A binder for this site has to cover aromatic and aliphatic side chains that lie among charged and polar ones, on a mostly helical surface. Burying the greasy groups can pay, but any polar group buried with them loses its water and needs a new partner. The target is a tetratrico peptide repeat group 5 domain-containing protein from Mammaliicoccus, possibly a single domain of it. All structures and binding changes here are computed, not measured.

Target sequence: MMTNTIDEVIELRSKKEYIKAKEKMEDILTEDPNNAYYNYQMAWCLDNLGLEHEAINYYHKAINNNLDLIYLKDAYIGLGSTYRSIGKYKEAEHILNEGLTKFDDSPVLKIFLAITHYNMNNNQKSVSLLIDTLLTNVENTEIHEYKTALKFYNENLDKIFN

Starting binder, a minibinder of 88 residues: SSMERMTKEERERLAEARAILERAAREFEDLPDEAQVRAGFAAHRIQSLISVLRQYDLPPDRIRTVVLEVAAHAGRLEEILDDHEREQ

Folding the sequences together gives this model.
């Protein structure tokens, strides 16, 4: 007889029984340690406990073991956000760029990357990426009336004439 | 999309999660910085999984699992909000 033990983990988390959920997830991973979805669920269990440093390796294992596409984009965002939260901005930039190699037109990944550039004091890259993302993805007549000017300013954000 | 094929109970869980997101938006500025970051993680997980239900046509058992995942992250967000309120 098969049980749906991953549903039990998720149910424990919904009841705020996070330590029990983590312990059950450990048992599941003992028998199937490279399962992408189970590693992703373990990362969530650790995030629920405020153990974000410990979640990093489980995010990496999920991504590296062919995590289902329905979760994959958010796994890159989640790992990037975790790296940002502990001040590891170069690692966040790297993982978000890796996500963009697979989701190359994702406005959400570009926005999280722009936030990471802000954290790194790469102001030109941050603003440029946000303007490009906005112009590509937002349908607004007033914004698009200024499209040529905005593109020009985006190429010349720091230029001073004299 | 999976949204059209959810059960009544699944739709109610999504509605509860959305209500918690609205509460978080109202109370976010009152959270300490660390709690704001963690609330942001929970909120983005909820929104990402709702987007999955909107974008993909999943079989019923996977819809059920994704809805349970939404409820779990909503519970975390609620806990963060409730814990801060008690500290006030």
């Amino acid at each position: 007889m098969m049980t749906n033990t991953i549903d039990e983990v998720i149910e424990l988390r919904s009841k705020k029984e996070y330590i029990k959920a983590k312990e059950k997830m450990e048992d599941i991973l003992t028998e199937d340690p490279n399962n992408a979805y189970y590693n992703y669920q373990m990362a969530w269990c650790l995030d629920n406990l405020g153990l974000e440093h410990e979640a990093i390796n489980y995010y990496h294992k999920a991504i590296n073991n062919n995590l289902d596409l329905i979760y994959l984009k958010d796994a890159y965002i989640g790992l990037g956000s975790t790296y940002r939260s502990i001040g590891k901005y170069k690692e966040a930039e790297h993982i978000l760029n890796e996500g963009l190699t697979k989701f190359d037109d994702s406005p959400v990944l570009k926005i999280f990357l722009a936030i990471t550039h802000y954290n790194m004091n790469n102001n030109q890259k941050s603003v440029s990426l946000l303007i490009d993302t906005l112009l590509t993805n937002v349908e607004n007549t007033e914004i698009h009336e200024y499209k040529t000017a905005l593109k020009f300013y985006n190429e010349n954000l720091d230029k001073i004439f004299n | 999309s999976s949204m059209e094929r959810m059960t009544k109970e699944e739709r109610e869980r999504l509605a509860e999660a959305r209500a918690i997101l609205e509460r978080a938006a109202r109370e976010f500025e009152d959270l300490p910085d660390e709690a704001q970051v963690r609330a942001g993680f929970a909120a983005h997980r909820i929104q990402s999984l709702i987007s999955v239900l909107r974008q993909y046509d999943l079989p019923p058992d996977r819809i059920r699992t994704v809805v349970l995942e939404v409820a779990a992250h909503a519970g975390r967000l609620e806990e963060i909000l409730d814990d801060h309120e008690r500290e006030q």

Each round edits the parent, meaning the best binder so far. Edits always refer to binder positions.

Q: What does E69I+E78Q do to the starting binder?

A: It is predicted to destabilize the complex greatly. In the parent, E69 on helix 3 rests against target I10, Y37, W44 and Y71 and hydrogen-bonds to Y37, Q41 and Y71, while binder E78 forms a salt bridge with target K16. Isoleucine cannot make those hydrogen bonds, and glutamine has no charge. Either loss could matter, but the variant has no reliable placement to inspect.

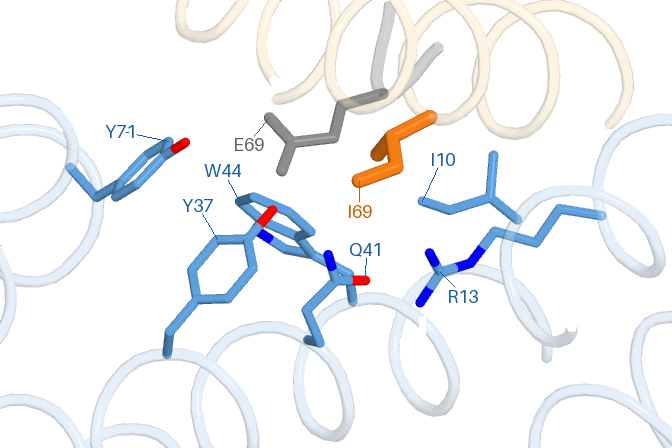
E69I beside target I10, Y37, Q41, W44 and Y71, with the old side chain gray, the new one orange and target residues blue. The close-ups each come from a single predicted structure, whose polar contacts are dashed; the discussion ignores those that don't recur across predictions.

Q: How does R38D+E69F fare?

A: A large destabilization is predicted, again without a dependable pose. The parent's R38, on helix 2, pairs with target E52 and hydrogen-bonds to the backbone of G50. Aspartate could repel E52, while phenylalanine at binder 69 brings bulk but nothing for the target's tyrosine hydroxyls to bond with.

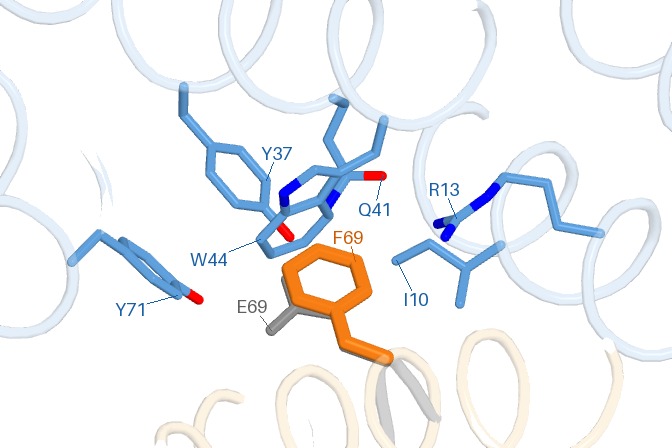
E69F, laid onto the parent's pose, near target Y37, Q41, W44 and Y71.

Q: What comes of L68V+E79R?

A: The pair is predicted to destabilize the complex severely. On the parent's helix 3, L68 only grazes target D7 and I10, and E79 lies against target K16 and Y18. Valine is less suited to helices, and arginine would bring positive charge near a lysine. With the variant's position uncertain, both explanations remain guesses.

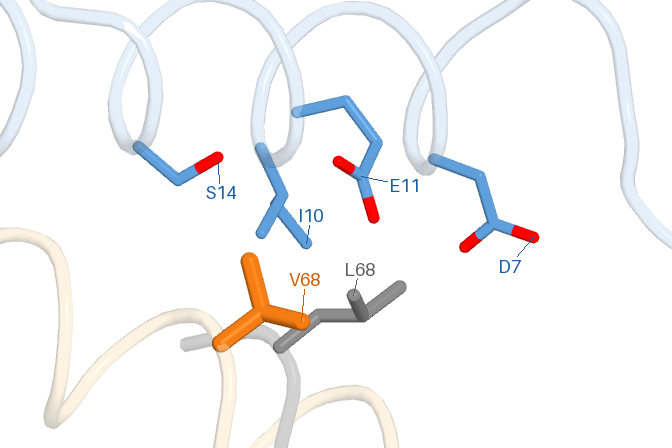
L68V with target D7, I10, E11 and S14.

Q: What about E69Q+H73F?

A: The complex is predicted to be far less stable. Binder Q69 keeps its hydrogen bond to target Y37 but loses those to Q41 and Y71. One turn along the helix, F73 still rests on target W44 but lacks the histidine's hydrogen bond to target R13. Binder L68 gains packing on target I10, while R45, L49 and A72 each lose some. The lost polar bonds are a plausible cause.

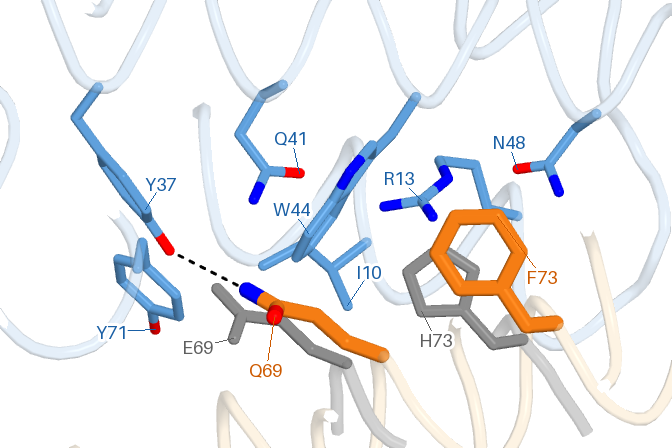
E69Q and H73F among target R13, Y37, Q41, W44 and Y71.

Q: Where does R38F+E69A lead?

A: It is predicted to destabilize the complex heavily, and no trustworthy pose emerges. Phenylalanine cannot reproduce binder R38's salt bridge to target E52. Alanine removes most of E69, probably giving up its packing along with its hydrogen bonds.

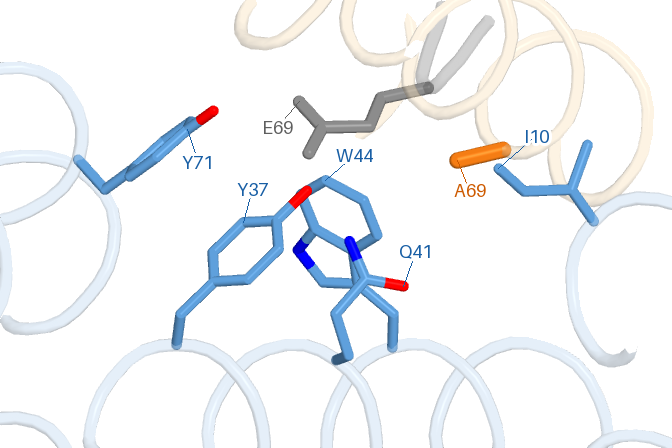
E69A with target I10, Y37, Q41, W44 and Y71.

Q: What is the effect of R62E+A71M?

A: These edits are predicted to destabilize the complex, plainly though less severely. Binder R62 on helix 3 forms a salt bridge with D68 in a target loop, whereas E62 finds no lasting partner, as expected of one acid near another. Binder A71 only brushes target S14, and the longer methionine settles on nothing. The broken ion pair is the likelier cause.

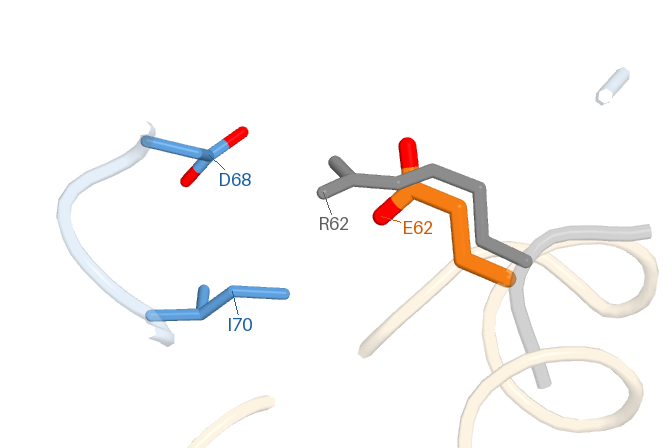
R62E near target D68 and I70.

Q: How does Y56R+E69Q compare with the parent?

A: It is predicted to destabilize the complex sharply. Binder Y56, in a loop, lies on target I70, which arginine hardly reaches. Binder Q69 now hydrogen-bonds to target R13, Y37 and Q41, but not Y71, and binder H73 loses its bond to target R13. Both glutamine variants lose Y71 and packing on Y37, suggesting that a neutral amide is a poor substitute for this carboxylate.

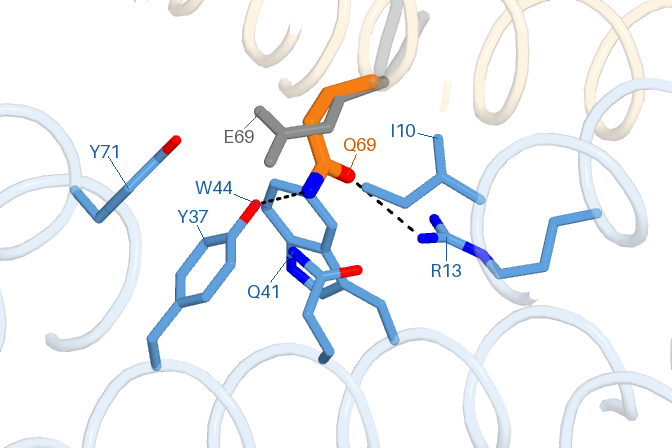
E69Q with target R13, Y37, Q41 and Y71.

Q: What happens with R45K+E79D?

A: Predicted stability is essentially unchanged, so the parent stays. On helix 2, K45 retains the arginine's packing on target W44 but loses its hydrogen bond to Y59 and salt bridge to D74. Binder D79 gains a salt bridge to target K16 and trades packing on Y18 for a hydrogen bond. The changes may cancel, or each may matter little.

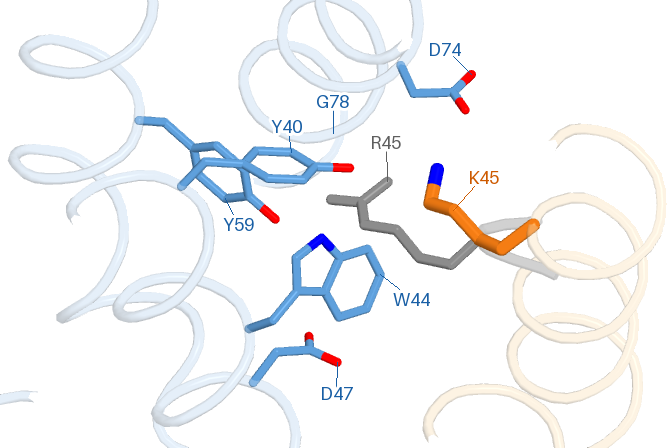
R45K near target W44, Y59 and D74.

Q: What does T65Y+E69M bring?

A: It brings a steep predicted destabilization and no credible pose. The parent's T65, on helix 3, lightly touches target D7, I10 and Y37, and a tyrosine might crowd them. Methionine can mimic the reach of binder E69 but not its strong hydrogen bonds, a shortcoming it shares with isoleucine, phenylalanine and alanine.

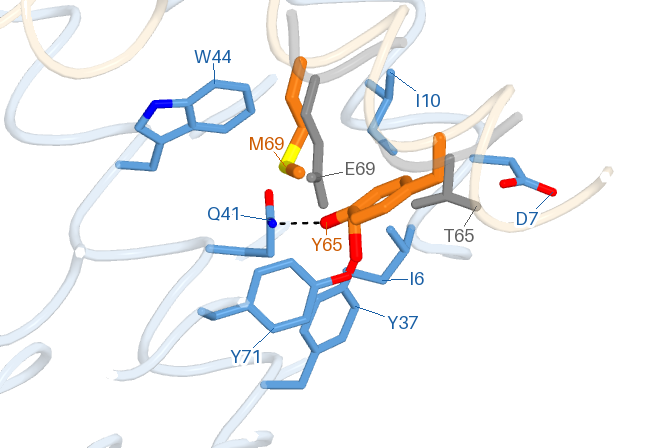
T65Y and E69M near target D7, I10, Y37, W44 and Y71.

Q: What follows from Y56G+R76Y?

A: The pair is predicted to stabilize the complex, and it becomes the parent. Glycine gives up the binder loop's contact with target I70. On helix 3, Y76 packs against target N48 as arginine did, without the hydrogen bond to its backbone. Binder R38 also loses its bond to target G50, and L49 and E79 lose some packing. The contacts do not explain the gain. A ring may cover N48 better, or glycine may relax the loop.

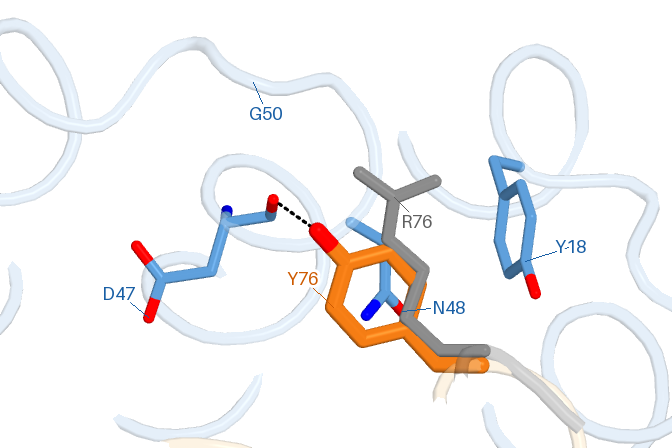
R76Y with target Y18, D47, N48 and G50.

Q: With Y56G+R76Y in place, what does A71L+H73F do?

A: It is predicted to destabilize the complex substantially. Binder L71 skims target S14, just as alanine does. F73 again keeps target W44 but cannot hydrogen-bond to target R13, and binder E78 loses its salt bridge to target K16. Both variants containing H73F fare badly, hinting that this position suits a smaller, polar ring.

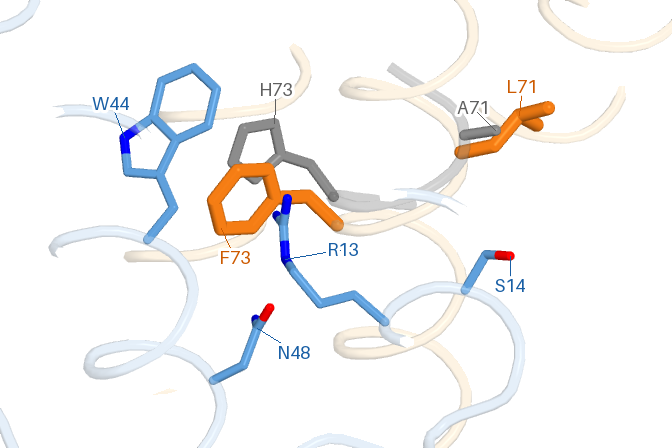
A71L and H73F near target R13, S14 and W44.

Q: How does R45Q+V66L turn out?

A: This variant is predicted to stabilize the complex, and both edits carry forward. Binder Q45 stays on target W44 and hydrogen-bonds to Y40 and D74, replacing the arginine's links to Y59 and D74. An amide can both donate and accept hydrogen bonds without burying a charge, which may suit this spot. Binder L66 lightly touches target I70 as well as Y71, and leucine favors helices more than valine does, so either edit could be responsible. Binder E78 gains packing on target K16, while E69 loses its bond to target Q41.

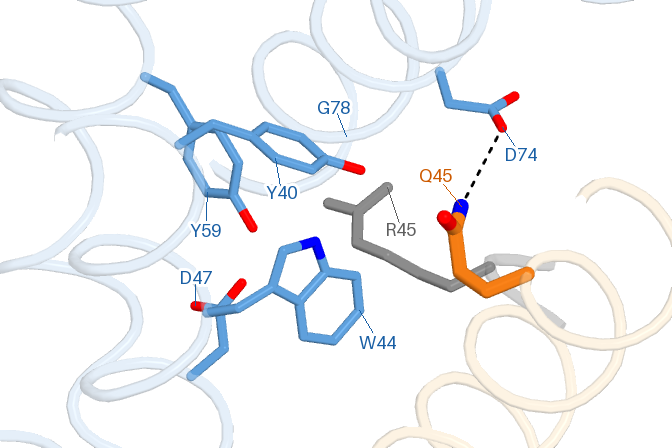
R45Q with target Y40, W44, Y59 and D74.

Q: What does R13Y+A72G do to this parent?

A: The prediction is a strong destabilization. On helix 1, the binder's R13 forms a salt bridge with target E11, which tyrosine reduces to a hydrogen bond. Binder A72 fits against the target's R13 and S14, which glycine scarcely touches. Losing that methyl group probably loosens both the fit and the helix, despite new packing by binder T65 and L68.

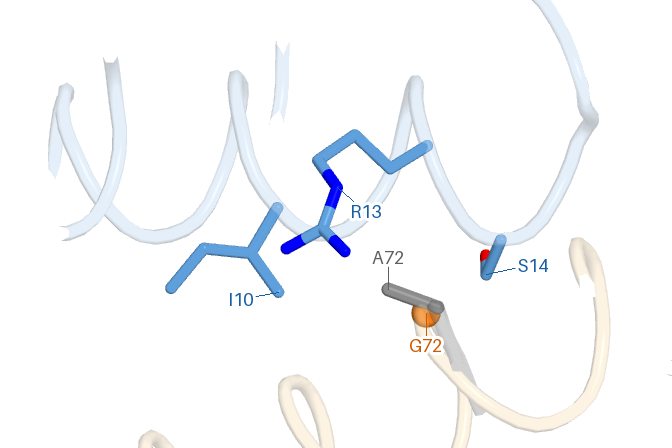
A72G beside target I10, R13 and S14.

Q: And R38Y+Y76R?

A: They are predicted to destabilize the complex by a wide margin. In this parent, binder Y76 packs on target W44 and N48 and hydrogen-bonds to the backbone of D47. The restored arginine only brushes target Y18 and N48. Binder Y38 gains a hydrogen bond to target E52, which R38 now hardly touches, and binder F41 adds packing, but Q45 loses its bond to target D74. Losing the tyrosine at 76 is a plausible cause.

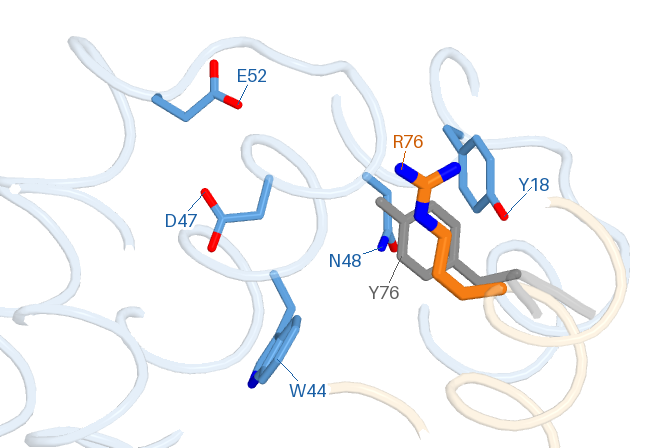
Y76R near target Y18, W44, D47 and N48.

Q: What is the result of L66P+Y76L?

A: The complex is predicted to become much less stable. Binder L76 makes only glancing contact with target Y18 and N48, as arginine did, and binder Q45 again loses its bond to target D74. This fits a need for the tyrosine's ring and hydroxyl. However, P66 slips away from target I70 and may distort helix 3, which could be enough by itself.

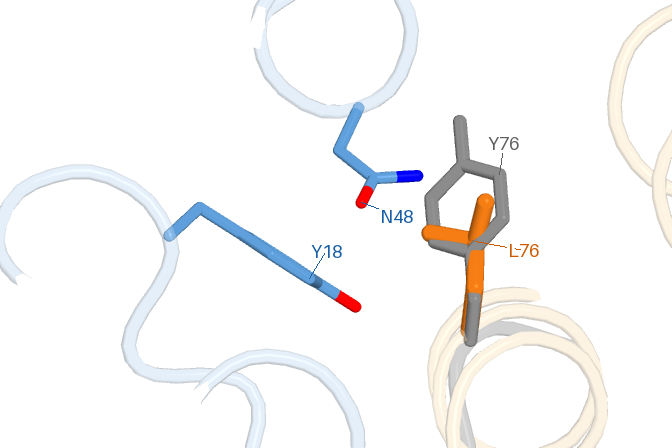
Y76L near target Y18 and N48, with the old binder laid onto the new pose.

Q: How does R13E+E78R fare?

A: It is predicted to destabilize the complex, clearly but not drastically. Binder R13 pairs with target E11, and binder E78 with target K16. After the charge reversals, neither position holds a stable contact, consistent with like charges turning away from each other.

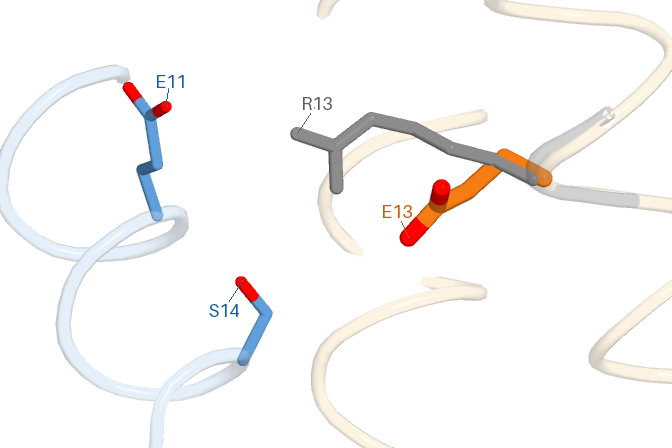
R13E near target E11 and S14.

The best design overall carries R45Q+Y56G+V66L+R76Y. It has a confidently modelled interface and is predicted to form a far more stable complex than the starting binder.

Final sequence: SSMERMTKEERERLAEARAILERAAREFEDLPDEAQVRAGFAAHQIQSLISVLRQGDLPPDRIRTLVLEVAAHAGYLEEILDDHEREQ

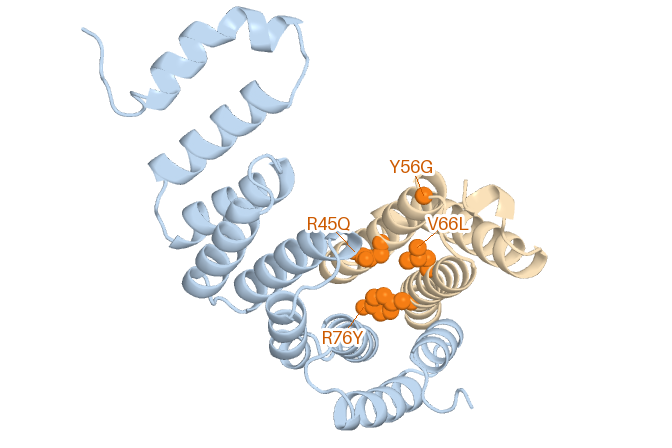
The final complex, with the target pale blue, the binder pale orange and the side chains that differ from the start as orange spheres.

What the predictions favor for this target is close packing around its W44, supported by well-placed polar groups. Because edits come in pairs, each preference is an inference. Binder helix 3 supplies glutamate at 69 for target Y37 and Y71, a compact alanine at 72 against target R13 and S14, histidine at 73 on W44, and tyrosine at 76 across W44, N48 and the D47 backbone. On helix 2, position 45 needs no positive charge, and glutamine there reaches target Y40 and D74. Binder F41, H44 and V52 also contact the target but are untested. Glycine at 56 and leucine at 66 are accepted with little direct contact.

The predictions also favor complementary charges, with binder arginines at 13 and 62 facing target E11 and D68, and acids at 78 and 79 near target K16. They argue against reversing those charges, replacing E69 with a hydrophobic residue or even glutamine, swapping H73 for phenylalanine, giving up Y76, or putting glycine at 72 or proline at 66.